Side-chain swaps in a minibinder against DNA-binding protein Ner

Target, DNA-binding protein Ner: MEQYFIRRDYPAVLSAQITFKDKRMMSINEVVKQDWHPAHVVAAVHVKGFTLRSLSVEAGLNQDSLKNALYRKCPKYERIIADAIGVAPEEIWPSRYARKAA

Starting binder: SFAPSIRIRLRRLSVLSERAERKLRKDPNNPKLQQARGYIEGLRQVLIDMGSRPDPDTLEIIRNRINFFFAFLFP

In silico complex, binder last:
Amino acid sequence: MEQYFIRRDYPAVLSAQITFKDKRMMSINEVVKQDWHPAHVVAAVHVKGFTLRSLSVEAGLNQDSLKNALYRKCPKYERIIADAIGVAPEEIWPSRYARKAA
Amino acid sequence: SFAPSIRIRLRRLSVLSERAERKLRKDPNNPKLQQARGYIEGLRQVLIDMGSRPDPDTLEIIRNRINFFFAFLFP
């Protein structure tokens, strides 16, 4: 299924509009990957028909458990969220997995 | 009770949600509209969870997405 509002809308648009438009034109060989904003992660989960609470309960966790991954490194919770969205966790949080980037 | 900045965004998302539902009644299998509805619902939940503690950066991001969805649903 094609995803219209999940991947392309948040990381690229927010980075381009908010941070440094003029500096992006100076480094065409440099790929800047940005973590998804927490609001976009929540919205992407809802696009798939889930909530963070429903995913938490289905995983046998307290209903507020998965939202911790929005704000801090939680590899187990990150994988649950990423699986629900249908992307790898490094697509959502590149900064948390960046040590293996080449 | 919600902060005023949250209340105004919740009102605007309610307008967007109603418009998306109207379009879906005419075109129920449109995947763009289905995903727009889900995305709008997710933004609403973020605002509800924010409650009485508005985060200015998140509010600005949500405002920009609200503007995008107004252009998408009211072309």
């Amino acid at each position: 299924m094609e995803q219209y509002f999940i991947r392309r809308d948040y990381p690229a648009v927010l980075s381009a509009q908010i941070t440094f438009k003029d500096k992006r034109m100076m480094s065409i060989n440099e790929v800047v990957k940005q973590d998804w904003h927490p609001a976009h992660v929540v919205a992407a989960v809802h696009v798939k028909g889930f909530t963070l609470r429903s995913l938490s309960v289905e995983a046998g966790l307290n209903q507020d458990s998965l939202k911790n991954a929005l704000y801090r490194k939680c590899p187990k919770y990150e994988r649950i969220i990423a699986d629900a969205i249908g992307v790898a966790p490094e697509e959502i949080w590149p900064s948390r997995y960046a040590r293996k980037a080449a | 009770s919600f902060a005023p900045s949250i209340r105004i965004r919740l009102r605007r998302l309610s307008v967007l949600s109603e418009r998306a539902e109207r379009k879906l009644r005419k075109d129920p299998n449109n995947p763009k509209l289905q995903q727009a509805r889900g995305y709008i619902e997710g933004l609403r939940q973020v605002l509800i969870d924010m409650g009485s503690r508005p985060d200015p950066d998140t509010l600005e991001i949500i405002r920009n997405r609200i503007n995008f969805f107004f252009a998408f649903l009211f072309p």

All structures and binding outcomes here are computed predictions, and none has been tested by experiment.

1. Problem: The starting binder is the first reference. What does Q45N do in its second helix? Solution: The swap is predicted to weaken binding greatly. Gln45 rests against target His46, whereas the mutant has no reliable placement. Asparagine keeps the amide but is one carbon shorter, so reach may matter.

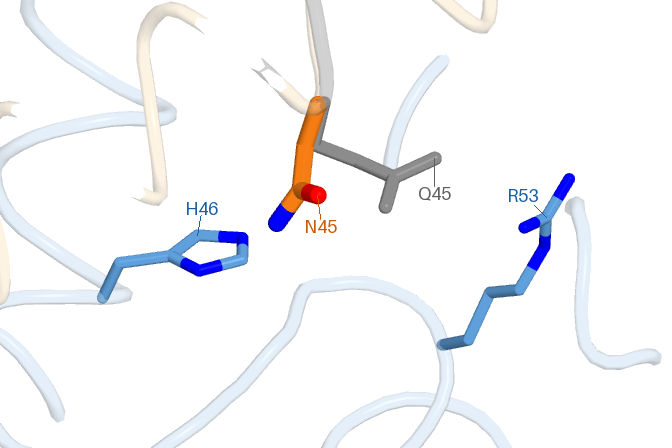
Q45N overlaid on the reference pose, with the old side chain gray, the new one orange, and target His46 and Arg53 blue. Here and below, any dashes link polar atoms that lie close in one sampled model; the text follows the consensus of the predictions, so the two can differ.

2. Problem: How does F68V fare in the binder's third helix? Solution: The calculation strongly disfavors it. Phe68 lies against target Phe5, and with valine the binding arrangement becomes uncertain. In this starting background, the large aromatic side chain may help hold the binder in place.

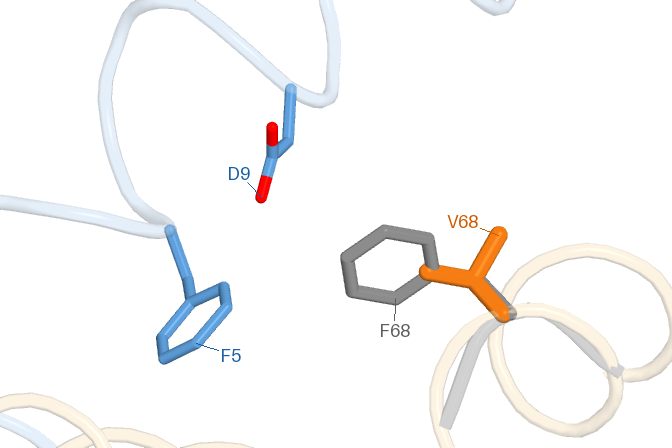
F68V overlaid on the reference pose, beside target Phe5 and Asp9.

3. Problem: What follows from K32Y in the second helix? Solution: It is predicted to be very damaging. Binder Lys32 packs against target Tyr4 and Phe5, but the mutant cannot be placed with confidence. A flexible lysine may fit beside these rings more easily than a bulky tyrosine.

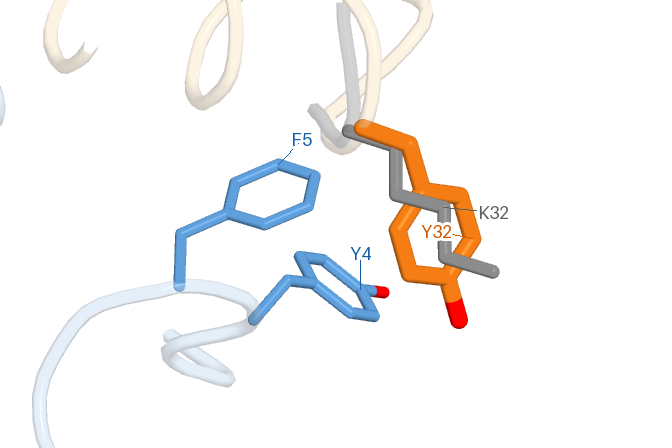
K32Y overlaid on the reference pose, beside target Tyr4 and Phe5.

4. Problem: What is the effect of V46T, also in the second helix? Solution: This swap is predicted to be advantageous, and the mutant becomes the reference. Binder Val46 touches target Ala39 and Val42. Threonine, similar in size but carrying a hydroxyl, keeps only the Ala39 contact, while binder Glu41 now meets target His46. The benefit may come from a small adjustment in how the helix sits.

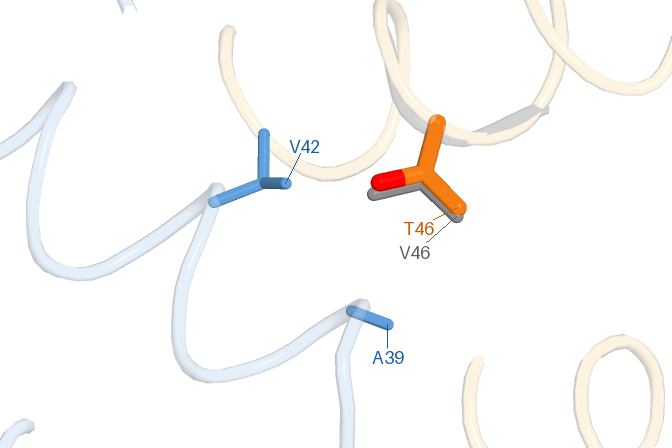
V46T with target Ala39 and Val42.

5. Problem: How does the V46T reference respond to A36P? Solution: Predicted binding weakens sharply. Proline touches target Phe5 as alanine does, but binder Pro31 loses target Tyr4, and binder Lys32 loses both Tyr4 and Phe5. Proline cannot donate a backbone hydrogen bond and probably distorts this part of the second helix.

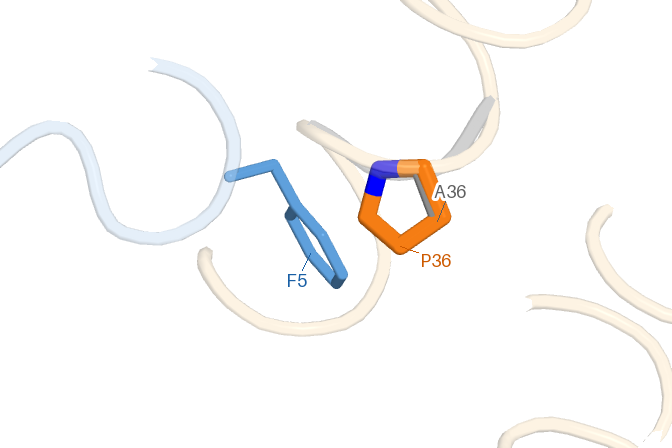
A36P with target Phe5.

6. Problem: What does D49P do farther along that helix? Solution: It is predicted to be highly deleterious. In this reference Asp49 only grazes target Arg53 and Lys67. Pro49 makes no lasting contact, and the binder sits differently on the target. With so little contact to lose, backbone disruption is the likelier cause.

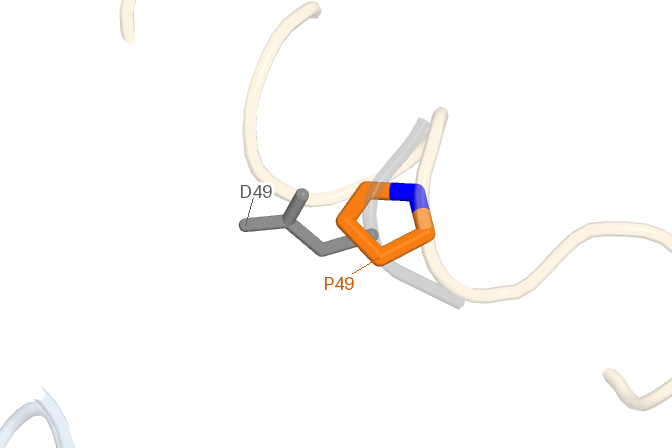
D49P with the reference binder overlaid on the new pose, and no target residue near enough to draw.

7. Problem: How does Y39H, exchanging one ring for another, fare? Solution: It is heavily disfavored by the calculation. From the second helix, Tyr39 packs against target Phe5, His40, Ala43 and Val47 and hydrogen-bonds to His40. The mutant yields no dependable complex, perhaps because the smaller, more polar histidine fills this largely hydrophobic patch poorly.

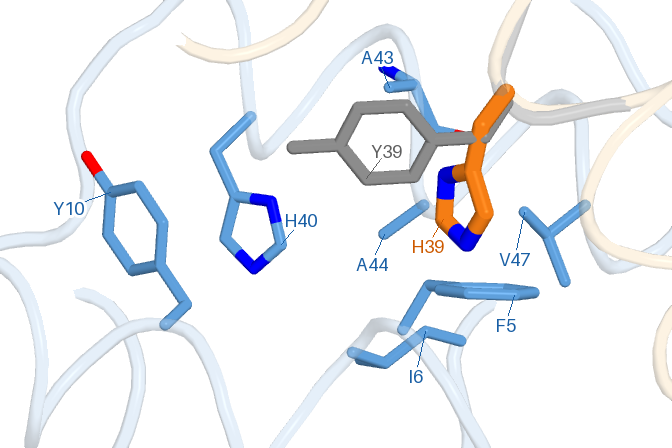
Y39H overlaid on the reference pose, among target residues including Phe5, His40, Ala43 and Val47.

8. Problem: What happens with F69L in the third helix? Solution: A large loss of binding is predicted. Phe69 contacts target Phe5, while the leucine mutant's position is unresolved. Leucine is also hydrophobic, which suggests that the flat ring itself matters.

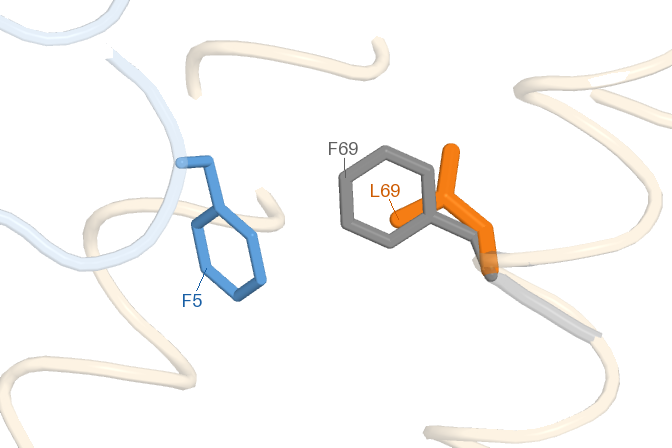
F69L overlaid on the reference pose, beside target Phe5.

9. Problem: What does K32Y do with V46T present? Solution: Again it is predicted to be severely damaging. Lys32 still lies along target Tyr4 and Phe5 in the reference, and tyrosine leaves no trustworthy pose. Its bulk appears to suit neither background.

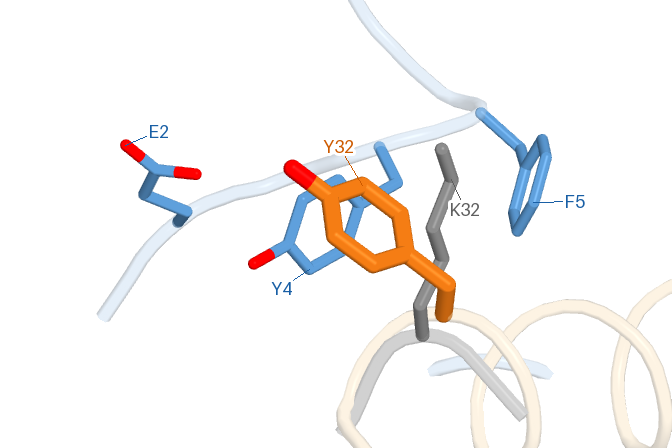
K32Y overlaid on the reference pose, beside target Glu2, Tyr4 and Phe5.

10. Problem: How does E41S in the second helix fare? Solution: It is predicted to strengthen binding, making V46T/E41S the reference. Glu41 simply leans on target His46, whereas Ser41 hydrogen-bonds to it, and the backbone of binder Gly42 now does too. The small serine plausibly lets the histidine approach the helix more closely.

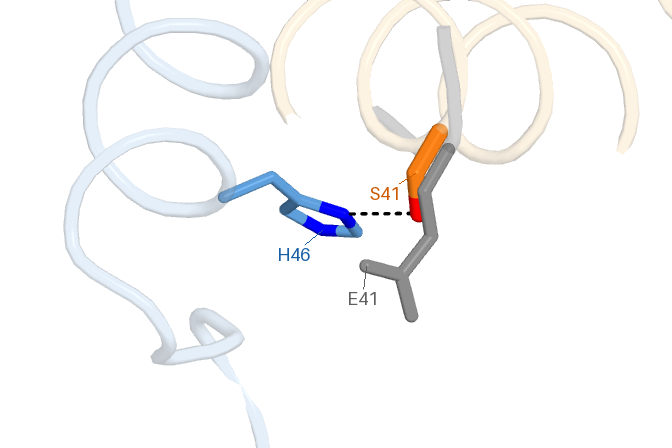
E41S with target His46.

11. Problem: What does Q45D do to this reference? Solution: The swap is predicted to be neutral and is not kept. Aspartate retains glutamine's packing against target His46 and adds a hydrogen bond to it. Since aspartate is as short as asparagine, length alone cannot explain Q45N. The charge or the changed background may account for the difference.

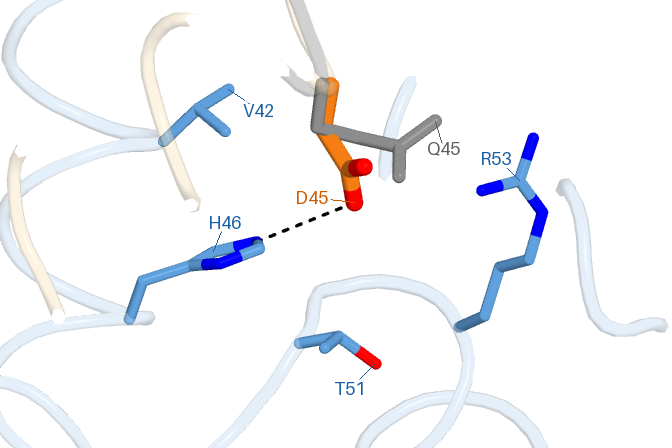
Q45D with target Val42, His46, Thr51 and Arg53.

12. Problem: What is the effect of Q35D in the second helix? Solution: It is predicted to be tolerated, leaving the reference unchanged. Gln35 hydrogen-bonds to the backbone of target Glu2 and Tyr4 and packs against target Phe5 and Val47. Aspartate keeps only the packing. Binder Pro31 also loses target Tyr4, and binder Lys32 loses target Phe5, but a salt bridge gained between binder Arg65 and target Asp9 may compensate.

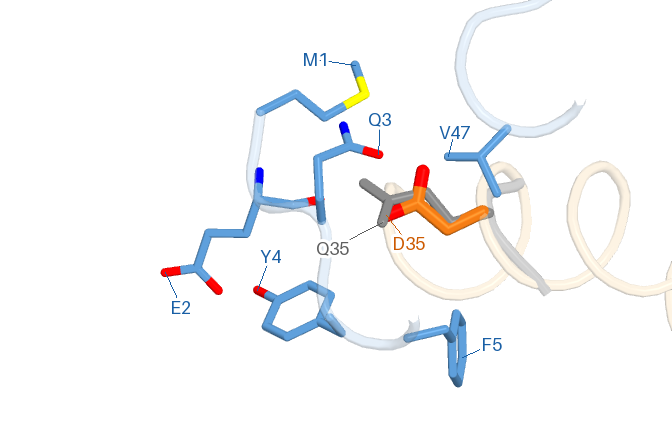
Q35D with target Met1 through Phe5 and Val47.

13. Problem: How does Q35S compare with the reference? Solution: The calculation rates them about equally, so Gln35 stays. Serine touches only target Phe5, giving up the backbone hydrogen bonds and the contact with target Val47. Those interactions seem to contribute little overall.

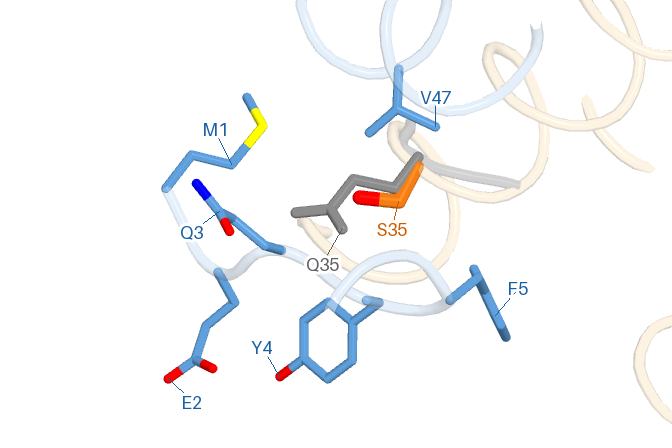
Q35S with target Met1 through Phe5 and Val47.

14. Problem: What follows from S41T? Solution: This mutant is strongly disfavored by the calculation. Ser41 hydrogen-bonds to target His46, but with threonine no convincing complex emerges. The hydroxyl remains, so the added methyl may crowd the histidine. Because the larger glutamate fits here, branching next to the backbone is a likelier difficulty than size.

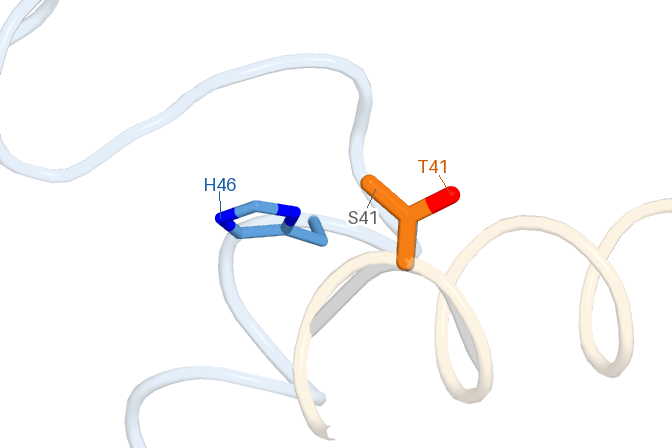
S41T overlaid on the reference pose, beside target His46.

15. Problem: What does F68V do in the V46T/E41S reference? Solution: Here it is predicted to be neutral, and it is not carried forward. Phe68 packs against target Phe5 and Tyr10, while valine has no consistent partner. The same swap is very damaging in the prediction for the starting binder, so the retained swaps may have made this ring dispensable.

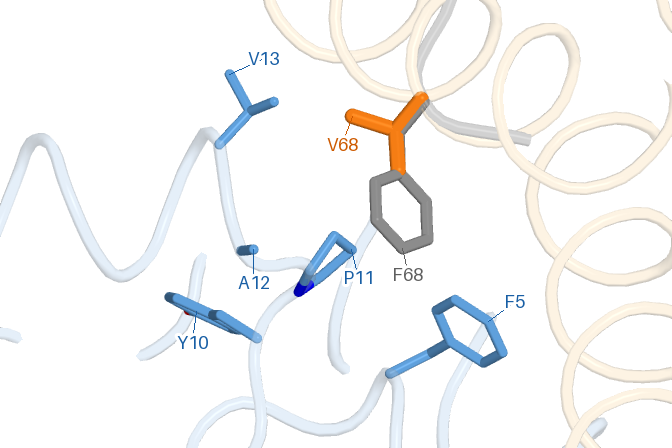
F68V with target Phe5 and Tyr10 through Val13.

16. Problem: How does Q35E fare? Solution: Predicted binding is essentially unchanged, and the reference stands. Like glutamine, glutamate touches target Phe5 and Val47 and hydrogen-bonds to the Tyr4 backbone. It loses the bond to target Glu2 and adds packing against Gln3 and Tyr4. Its similar shape probably lets it fill much the same role.

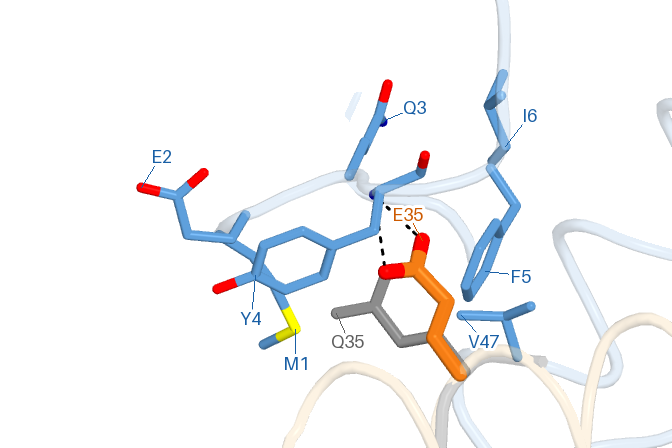
Q35E with target Met1 through Ile6 and Val47.

17. Problem: What is the effect of F69I? Solution: The swap is predicted to be markedly deleterious. Isoleucine still touches target Phe5, although binder Lys32 no longer does. Binder Ser41 and Arg65 gain packing against target His46 and Asp9, respectively. These contacts do not explain so large a loss, but together with F69L the result suggests a need for the aromatic ring.

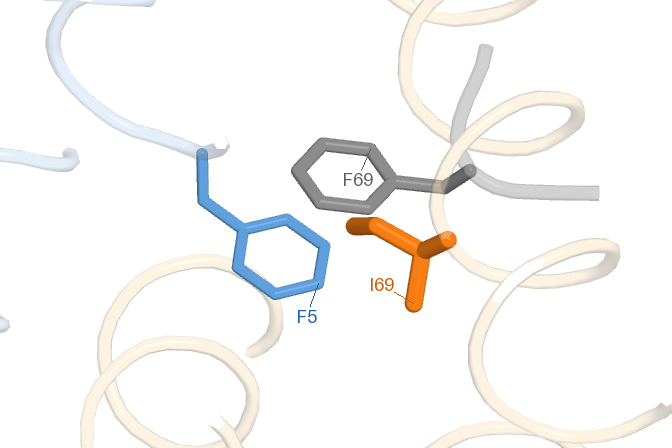
F69I with target Phe5.

18. Problem: What happens with Y39R? Solution: Binding is predicted to weaken greatly. Tyr39 nestles among target Phe5, His40, Ala43 and Val47, whereas the arginine mutant finds no reliable seat. Arginine can donate hydrogen bonds, but its charged, flexible chain probably cannot replace the ring's packing.

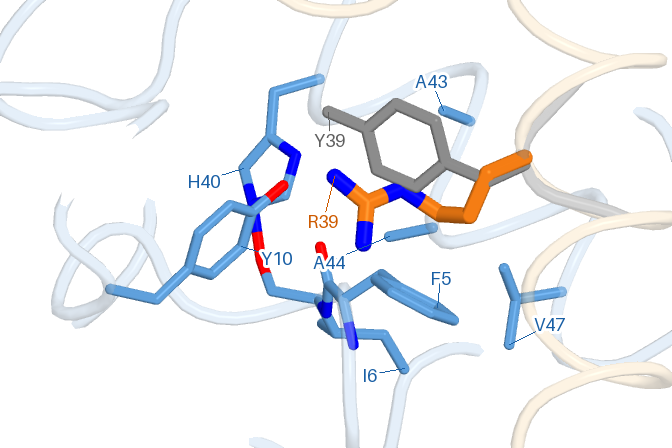
Y39R overlaid on the reference pose, among target residues including Phe5, His40, Ala43 and Val47.

The best design overall is V46T/E41S, which has a confidently modelled interface and is predicted to bind far better than the starting binder.

Final binder: SFAPSIRIRLRRLSVLSERAERKLRKDPNNPKLQQARGYISGLRQTLIDMGSRPDPDTLEIIRNRINFFFAFLFP

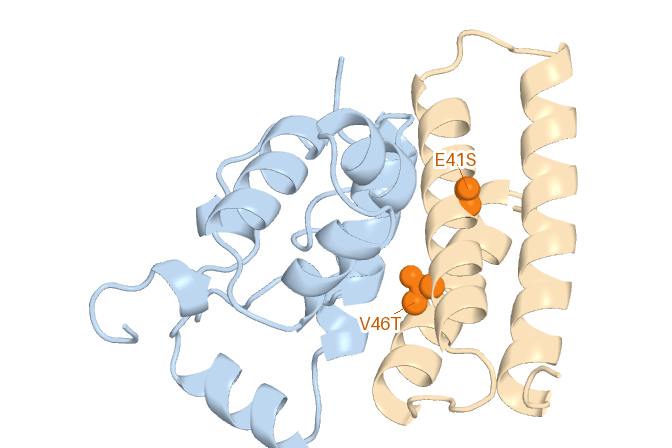
The final complex, with the target pale blue, the binder pale orange, and binder Ser41 and Thr46 as orange spheres.

The predictions favor a binder that surrounds target Phe5 with side chains from its second and third helices. Binder position 39 favors tyrosine, which also reaches target His40, Ala43 and Val47, and position 69 favors phenylalanine over leucine or isoleucine. A flexible Lys32 and a small Ala36 support this cluster. Phe68 matters in the starting binder but can give way to valine once V46T/E41S is present. Position 35 accepts glutamine, glutamate, aspartate or serine.

Around target His46, the calculation favors a small, unbranched hydrogen-bonding serine at binder position 41, with glutamine or aspartate at 45. At binder position 46, facing target Ala39, it prefers threonine to valine. The predictions argue against proline at 36 or 49, tyrosine at 32, histidine or arginine at 39, threonine at 41 and, at least in the starting binder, asparagine at 45.